Target, 7,8-dihydroneopterin aldolase from Bacteroidota: MLTVHLEDLVFHAHHGVYSGESAVGNSFQVSLSVSYDEENIKLNDLQNVINYEELYNIVKKRMAIPMPLLEEVAESIIRKIRHEYAKIKKVSITILKLNAPIEGIHGKVGITLTKKFD

Starting binder, a nanobody: EVQLLESGGGLVQPGGSLRLSCAASGRTFGIYSMAWFRQAPGKERELVSEINTDGDTLYADSVKGRFTISRDNSKNTLYLQMNSLKPEDTAVYYCNADNFRRSDFLDYWGQGTLVTVSS

The two are predicted to dock like this:
Amino acid sequence: MLTVHLEDLVFHAHHGVYSGESAVGNSFQVSLSVSYDEENIKLNDLQNVINYEELYNIVKKRMAIPMPLLEEVAESIIRKIRHEYAKIKKVSITILKLNAPIEGIHGKVGITLTKKFD
Amino acid sequence: EVQLLESGGGLVQPGGSLRLSCAASGRTFGIYSMAWFRQAPGKERELVSEINTDGDTLYADSVKGRFTISRDNSKNTLYLQMNSLKPEDTAVYYCNADNFRRSDFLDYWGQGTLVTVSS
Repeated sequence: MLTVHLEDLVFHAHHGVYSGESAVGNSFQVSLSVSYDEENIKLNDLQNVINYEELYNIVKKRMAIPMPLLEEVAESIIRKIRHEYAKIKKVSITILKLNAPIEGIHGKVGITLTKKFD
Repeated sequence: EVQLLESGGGLVQPGGSLRLSCAASGRTFGIYSMAWFRQAPGKERELVSEINTDGDTLYADSVKGRFTISRDNSKNTLYLQMNSLKPEDTAVYYCNADNFRRSDFLDYWGQGTLVTVSS
């Protein structure tokens, strides 16, 4: 099984349920892994390789569409990836809000969503 | 470059139907994944439906079973058939073209067409 990784991508986006949070926006860190069977993948057959630039473009576009919950953003990205690449066996995405203004929390907070297909 | 123009919006009673069209001009339509988005007053823009270059479709849960997306690449036109319309479907509907497979293309949007569902 081959896995394509996008690690620690940073976006400025307007996700959240609080009016001040959604208006000003926040920095978010996104990590993505996409897995598929590498059967018949050869160095000279690029058509069977999932392109990480295409995955980045998908993530970038979906991160630009504000949503109240990070879970909704994550599901939107996974559904788009599955929609465009039918051979995918597993997708995992982690979305972390950087600098969350939560008392007592000075790190990153967020979610991971993982889906398997078959 | 591609330019998008939506049409078919209007006022309709609950339970009614409308068919939205999005005419594309410029480059060959068939290289883009196409989508409908909508934005209700005071709300964020949300995905309604998508159709990729292979013709596979995806729907938001709120419209699944009531709306049908389709495309005609020979006419460079995207369609949204909206049945069993509800007041909650009132929004400006936007046509969207993206070619995520090519990093040198911008994400393209139409001007929008208003759909009002009211008795």

The site is mostly helical and rich in charge. The target presents acidic E53, E54 and E84, basic K61, R62, R79 and K80, and also N57, I58 and H83, with I65, P66 and Y85 in loops. Numbering runs sequentially along each chain and follows no antibody scheme. All structures and binding effects here are computed, and none has been tested experimentally.

The opening round makes the substitution S103→G in the binder's CDR3, where the serine has no steady contact with the target. Is this predicted to make the binder less effective?

Result: No, about equally effective. Glycine makes no steady contact either, so little seems to be at stake. The starting design stays.

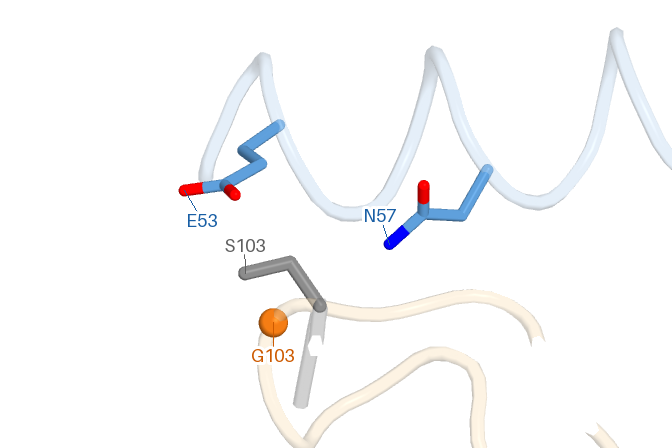
S103→G near target E53 and N57, with the old side chain gray, the new one orange and target residues blue. Dashes in these pictures mark polar contacts in a single prediction; the discussion ignores those that don't recur across predictions.

Binder E50, in CDR2, forms salt bridges with target R62 and K80 and packs against K80, but lies near the like charge of E84. Does the E50→N variant show enhanced predicted affinity?

Result: No, diminished, and it cannot be placed confidently on the target. Pairing with the basic residues probably outweighs any repulsion from E84. E50 stays.

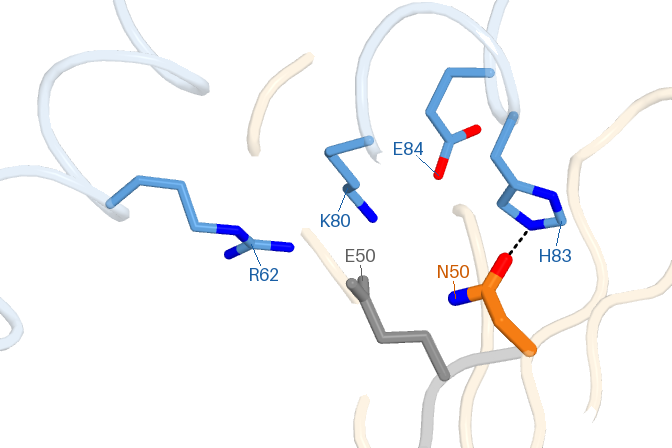
E50→N with target R62, K80, H83 and E84.

In CDR2, binder D56 makes a backbone hydrogen bond to target H83. Judge D56→L: does predicted binding drop?

Result: No, it climbs. Leucine keeps the bond and also packs against H83, whose ring likely suits a nonpolar neighbor. Elsewhere, binder R102 gains a backbone hydrogen bond to target N57. L56 is carried forward.

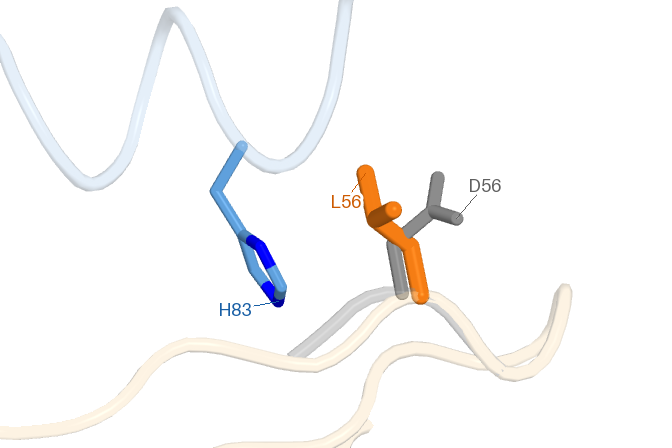
D56→L beside target H83.

At this point binder D98, in CDR3, lies against target K61 and forms a salt bridge with it. Does D98→E make the binder less effective in the model?

Result: No, more effective. Glutamate keeps those contacts and bridges to target K80 too. Aspartate reached K80 in the starting design, so the extra carbon may simply make both lysines easier to hold. E98 joins the best design so far.

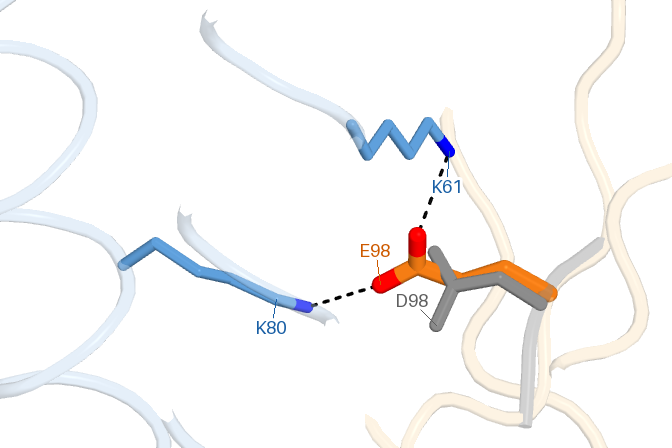
D98→E with target K61 and K80.

Binder L56 now meets target H83 chiefly through its backbone hydrogen bond. Is L56→T expected to enhance affinity over the best design so far?

Result: No, it diminishes it. Threonine only grazes H83, and the bond is gone. Branching next to the backbone may shift the loop. Leucine remains.

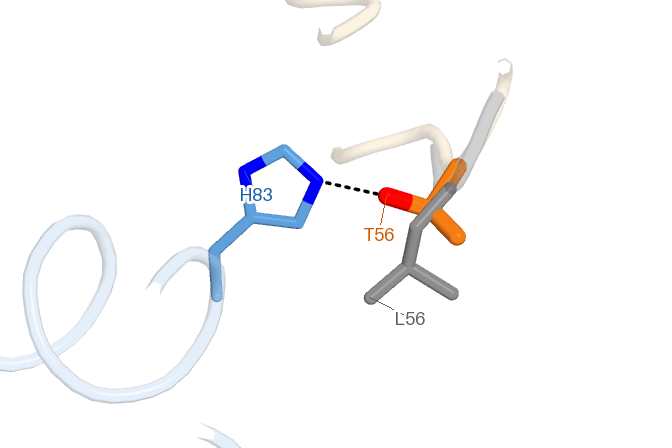
L56→T beside target H83.

At the base of CDR3, binder N96 hydrogen-bonds to target K61. Consider N96→G: does computed binding drop?

Result: Yes, steeply, and no reliable pose emerges. Glycine has no side chain to accept a hydrogen bond from lysine, and it may also loosen the loop. N96 is kept.

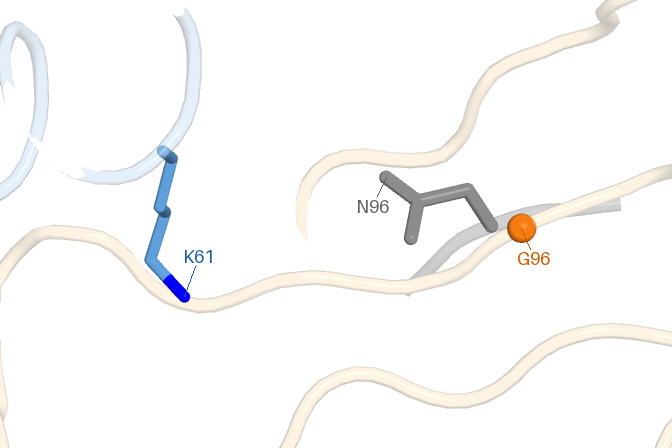
N96→G beside target K61.

Binder F105, in CDR3, rests against target N57 and K61. Does F105→E leave the binder less effective, as modeled?

Result: Yes, less effective. Glutamate scarcely reaches K61 and forms no salt bridge, though binder L58 picks up packing on target R79. The ring's broad surface seems more useful here than another charge, so F105 stays.

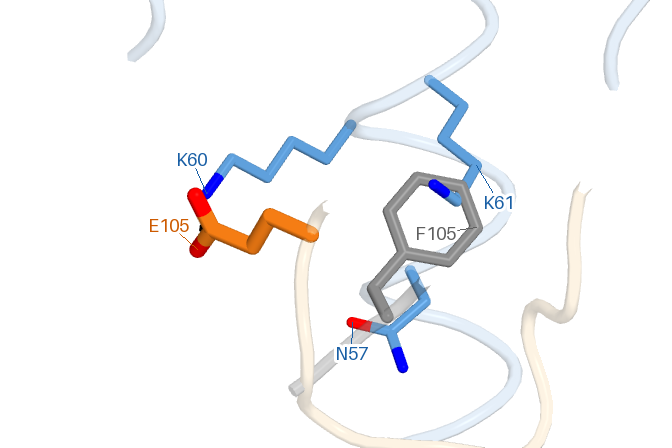
F105→E with target N57, K60 and K61.

Binder F100, also in CDR3, packs against target E54, I58, K80 and E84 and makes a backbone hydrogen bond to N57. Does F100→I raise predicted affinity?

Result: No, it lowers it. Isoleucine keeps the bond and the packing on I58 and E84 but misses E54 and K80. Binder L58 gains contact with target R79, while binder R102 loses its bond to N57 and binder D107 its packing on K61. The smaller side chain probably underfills the space, and F100 remains.

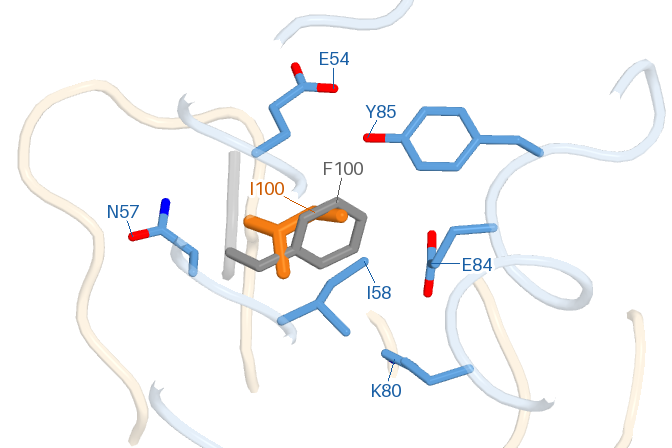
F100→I among target E54, N57, I58, K80, E84 and Y85.

In CDR1, binder S33 now only brushes target K80 and E84. Weigh S33→E: does predicted binding fall?

Result: Yes, it falls. Glutamate forms a salt bridge with K80 but brings its charge close to E84, which may cancel the benefit. Binder E98 also stops packing on target K61, while binder L58 gains contact with R79. Serine stays.

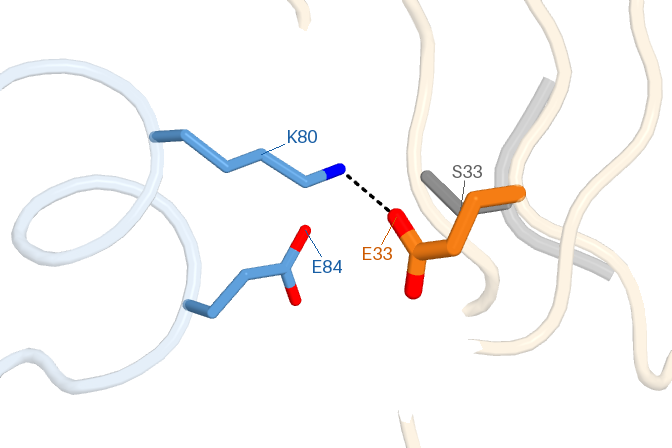
S33→E with target K80 and E84.

The substitution N96→V returns to the binder asparagine that hydrogen-bonds to target K61. Is the binder predicted to become less effective?

Result: Yes, far less, with no dependable pose. Valine offers bulk where glycine offered none, yet neither side chain can hydrogen-bond, which suggests that the polar amide is what matters. N96 is retained.

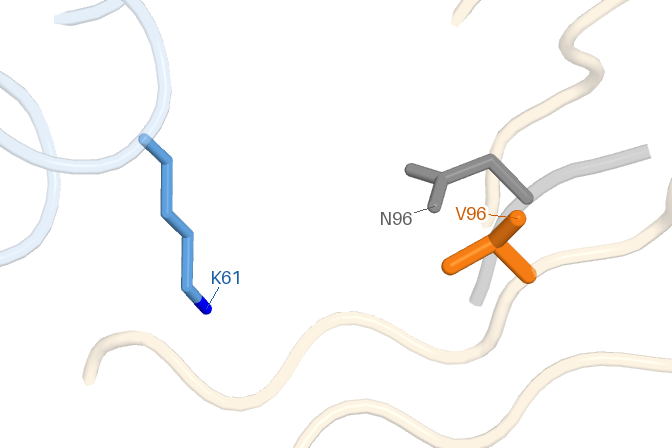
N96→V beside target K61.

Binder R101, in CDR3, packs against target E54 and forms salt bridges with E54 and E84. Does the R101→G variant show enhanced affinity in the model?

Result: No, greatly diminished, and its placement is uncertain. Removing the long, positive side chain likely costs the loop its anchor on this acidic patch. R101 stays.

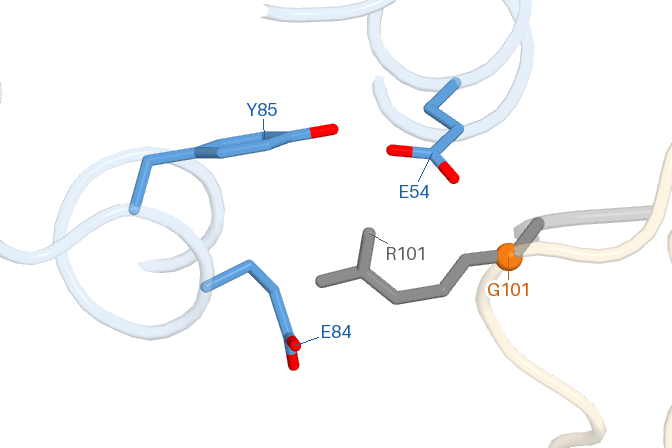
R101→G with target E54, E84 and Y85.

In CDR2, binder L58 leans on target H83. Judge L58→D: is binding expected to drop?

Result: No, it climbs. Aspartate forms a salt bridge with target R79, and neighboring binder Y59 regains a backbone hydrogen bond to that arginine. These gains apparently outweigh lost packing on H83, and that of binder E50 on K80 and E98 on K61. D58 enters the best design so far.

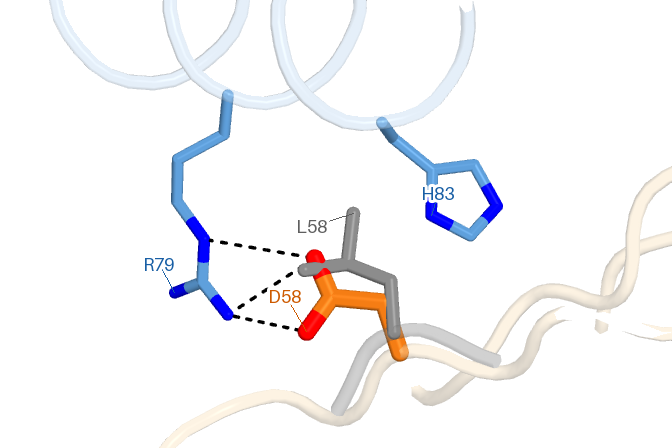
L58→D with target R79 and H83.

Binder S33 still makes only glancing contact with target K80 and E84. Does S33→V render the binder less effective, by prediction?

Result: Yes, less effective. Valine touches them just as lightly. Binder E50 regains packing on K80, but binder R102 loses its bond to N57 and binder F105 its packing on K61. Added bulk may nudge CDR3 out of place. S33 remains.

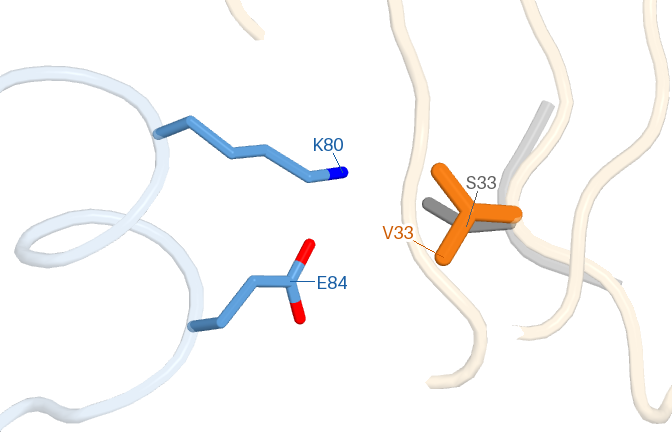
S33→V with target K80 and E84.

With D58 in place, binder L56 both packs on target H83 and makes a backbone hydrogen bond to it. Does L56→T enhance computed affinity in this setting?

Result: No, it diminishes it sharply, and no convincing pose is found. The loss is larger than before, perhaps because position 58 no longer helps to hold H83. Leucine stays.

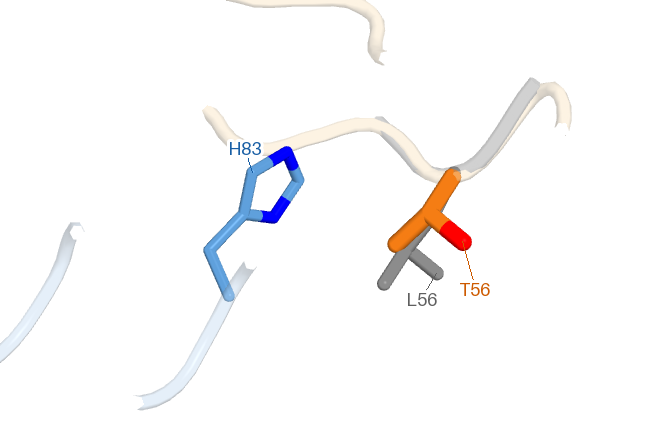
L56→T beside target H83, laid onto the earlier design's pose.

Binder S103 now grazes target E53. Consider S103→E: does modeled binding drop?

Result: Yes, it drops. Glutamate also barely meets E53, and binder F105 loses its packing on target K61. Repulsion between the acids is plausible, but so faint a contact cannot establish it. S103 is kept.

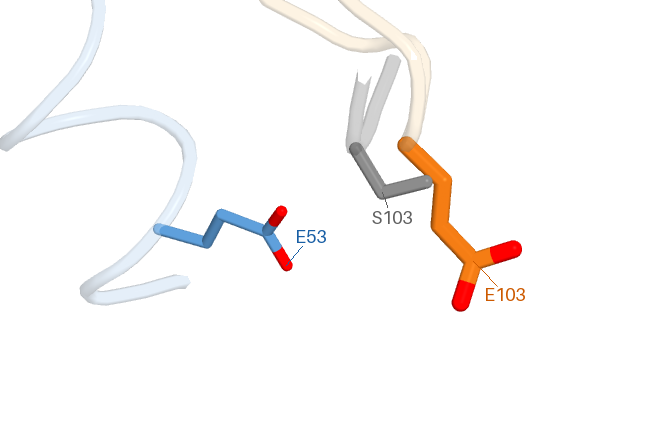
S103→E near target E53.

Binder R101 currently packs against target E54 and forms a salt bridge with it. Is R101→Y predicted to make the binder less effective?

Result: Yes, far less, and the variant has no trustworthy pose. Tyrosine is large but, like glycine, uncharged, so the positive charge appears to be what counts. Arginine remains.

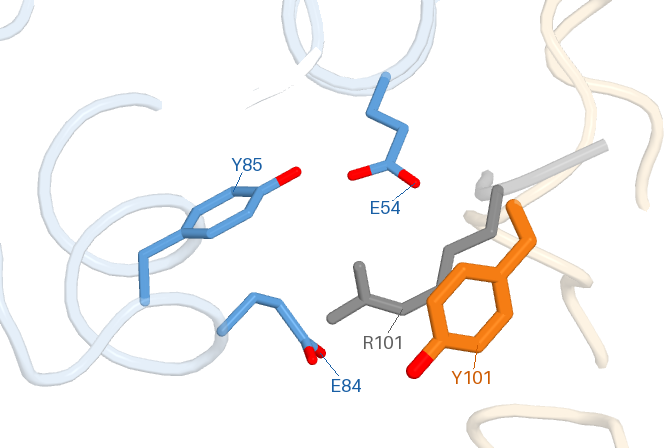
R101→Y with target E54, E84 and Y85.

Binder S33 sits at the fringe of target K80 and E84. Does the S33→K variant have greater predicted affinity?

Result: No, much lower, with no confident placement. Lysine could in principle pair with E84, but K80 is close too. Since acidic, nonpolar and basic replacements all fare worse, small size is probably serine's advantage. It stays.

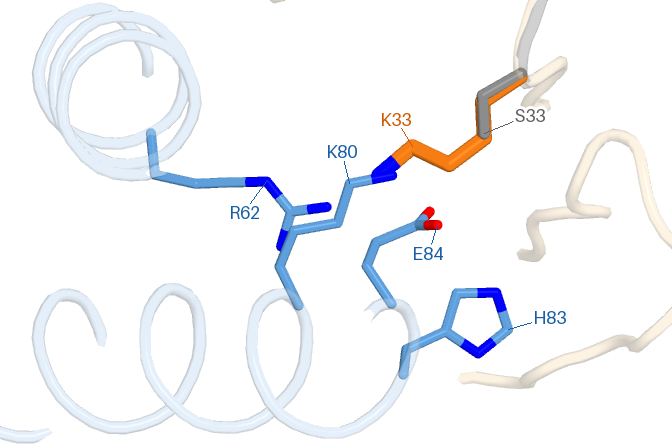
S33→K with target R62, K80, H83 and E84, laid onto the earlier design's pose.

L56→D restores the binder's original residue, replacing the leucine that packs on target H83 and bonds to it through the backbone. Does computed binding fall?

Result: Yes, it falls. Aspartate keeps the bond but loses the packing, although binder E98 regains packing on target K61. This supports the idea that leucine's contact with the ring is useful, and L56 is retained.

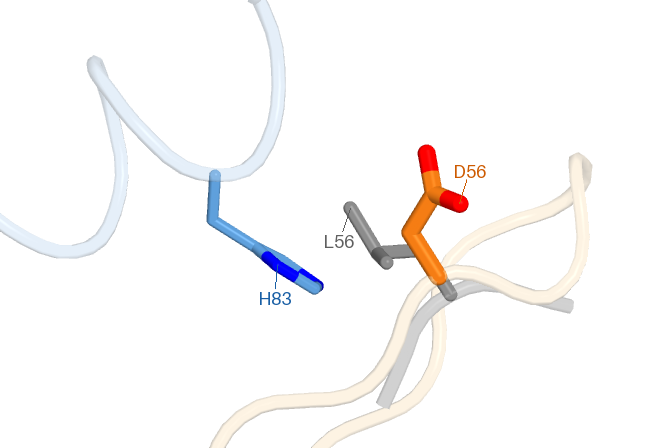
L56→D beside target H83.

Binder S103 lies just within reach of target E53. Does S103→K make the binder less effective in the model?

Result: No, about equally effective. Lysine only skims E53 and forms no salt bridge, while binder E98 regains packing on target K61. An opposite charge nearby evidently does not guarantee pairing. Serine stays.

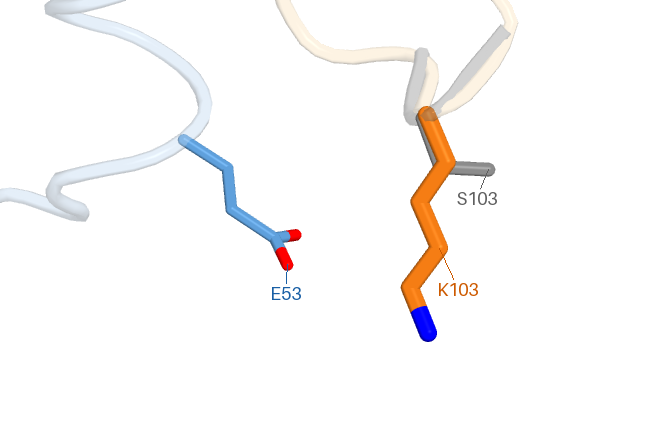
S103→K near target E53.

The best design overall carries D56→L, L58→D and D98→E. It is predicted to bind far better than the start, with moderate confidence in the modeled interface.

Final sequence: EVQLLESGGGLVQPGGSLRLSCAASGRTFGIYSMAWFRQAPGKERELVSEINTDGLTDYADSVKGRFTISRDNSKNTLYLQMNSLKPEDTAVYYCNAENFRRSDFLDYWGQGTLVTVSS

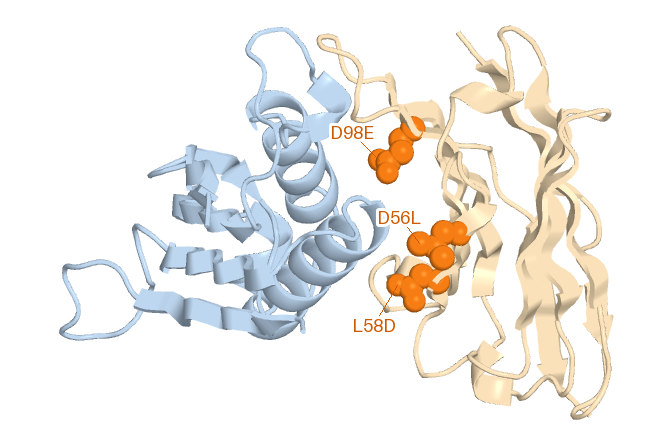
The final complex, with the target pale blue, the binder pale orange and the side chains that differ from the start as orange spheres.

Against this target, the predictions favor acids that reach its basic residues: binder E50 for R62 and K80, D58 for R79, and E98 for K61 and K80. Target K61 also takes a hydrogen bond with binder N96, while target E54 calls for the positive charge of binder R101. Packing is best served by leucine at binder position 56, against H83, and by aromatic rings at 100, over I58 and its neighbors, and 105, against N57 and K61. Binder D107 pairs with K61, and framework F37 and E44 rest on target I65 and P66, though none of these binder positions was varied.

The predictions argue against removing the charge at binder position 50 or 101, losing the amide at 96, replacing the rings at 100 and 105, placing threonine or aspartate at 56, or enlarging S33. Position 103 tolerates glycine or lysine but not glutamate. Added charge is favored only where it reaches a partner without crowding a like charge or sacrificing important packing.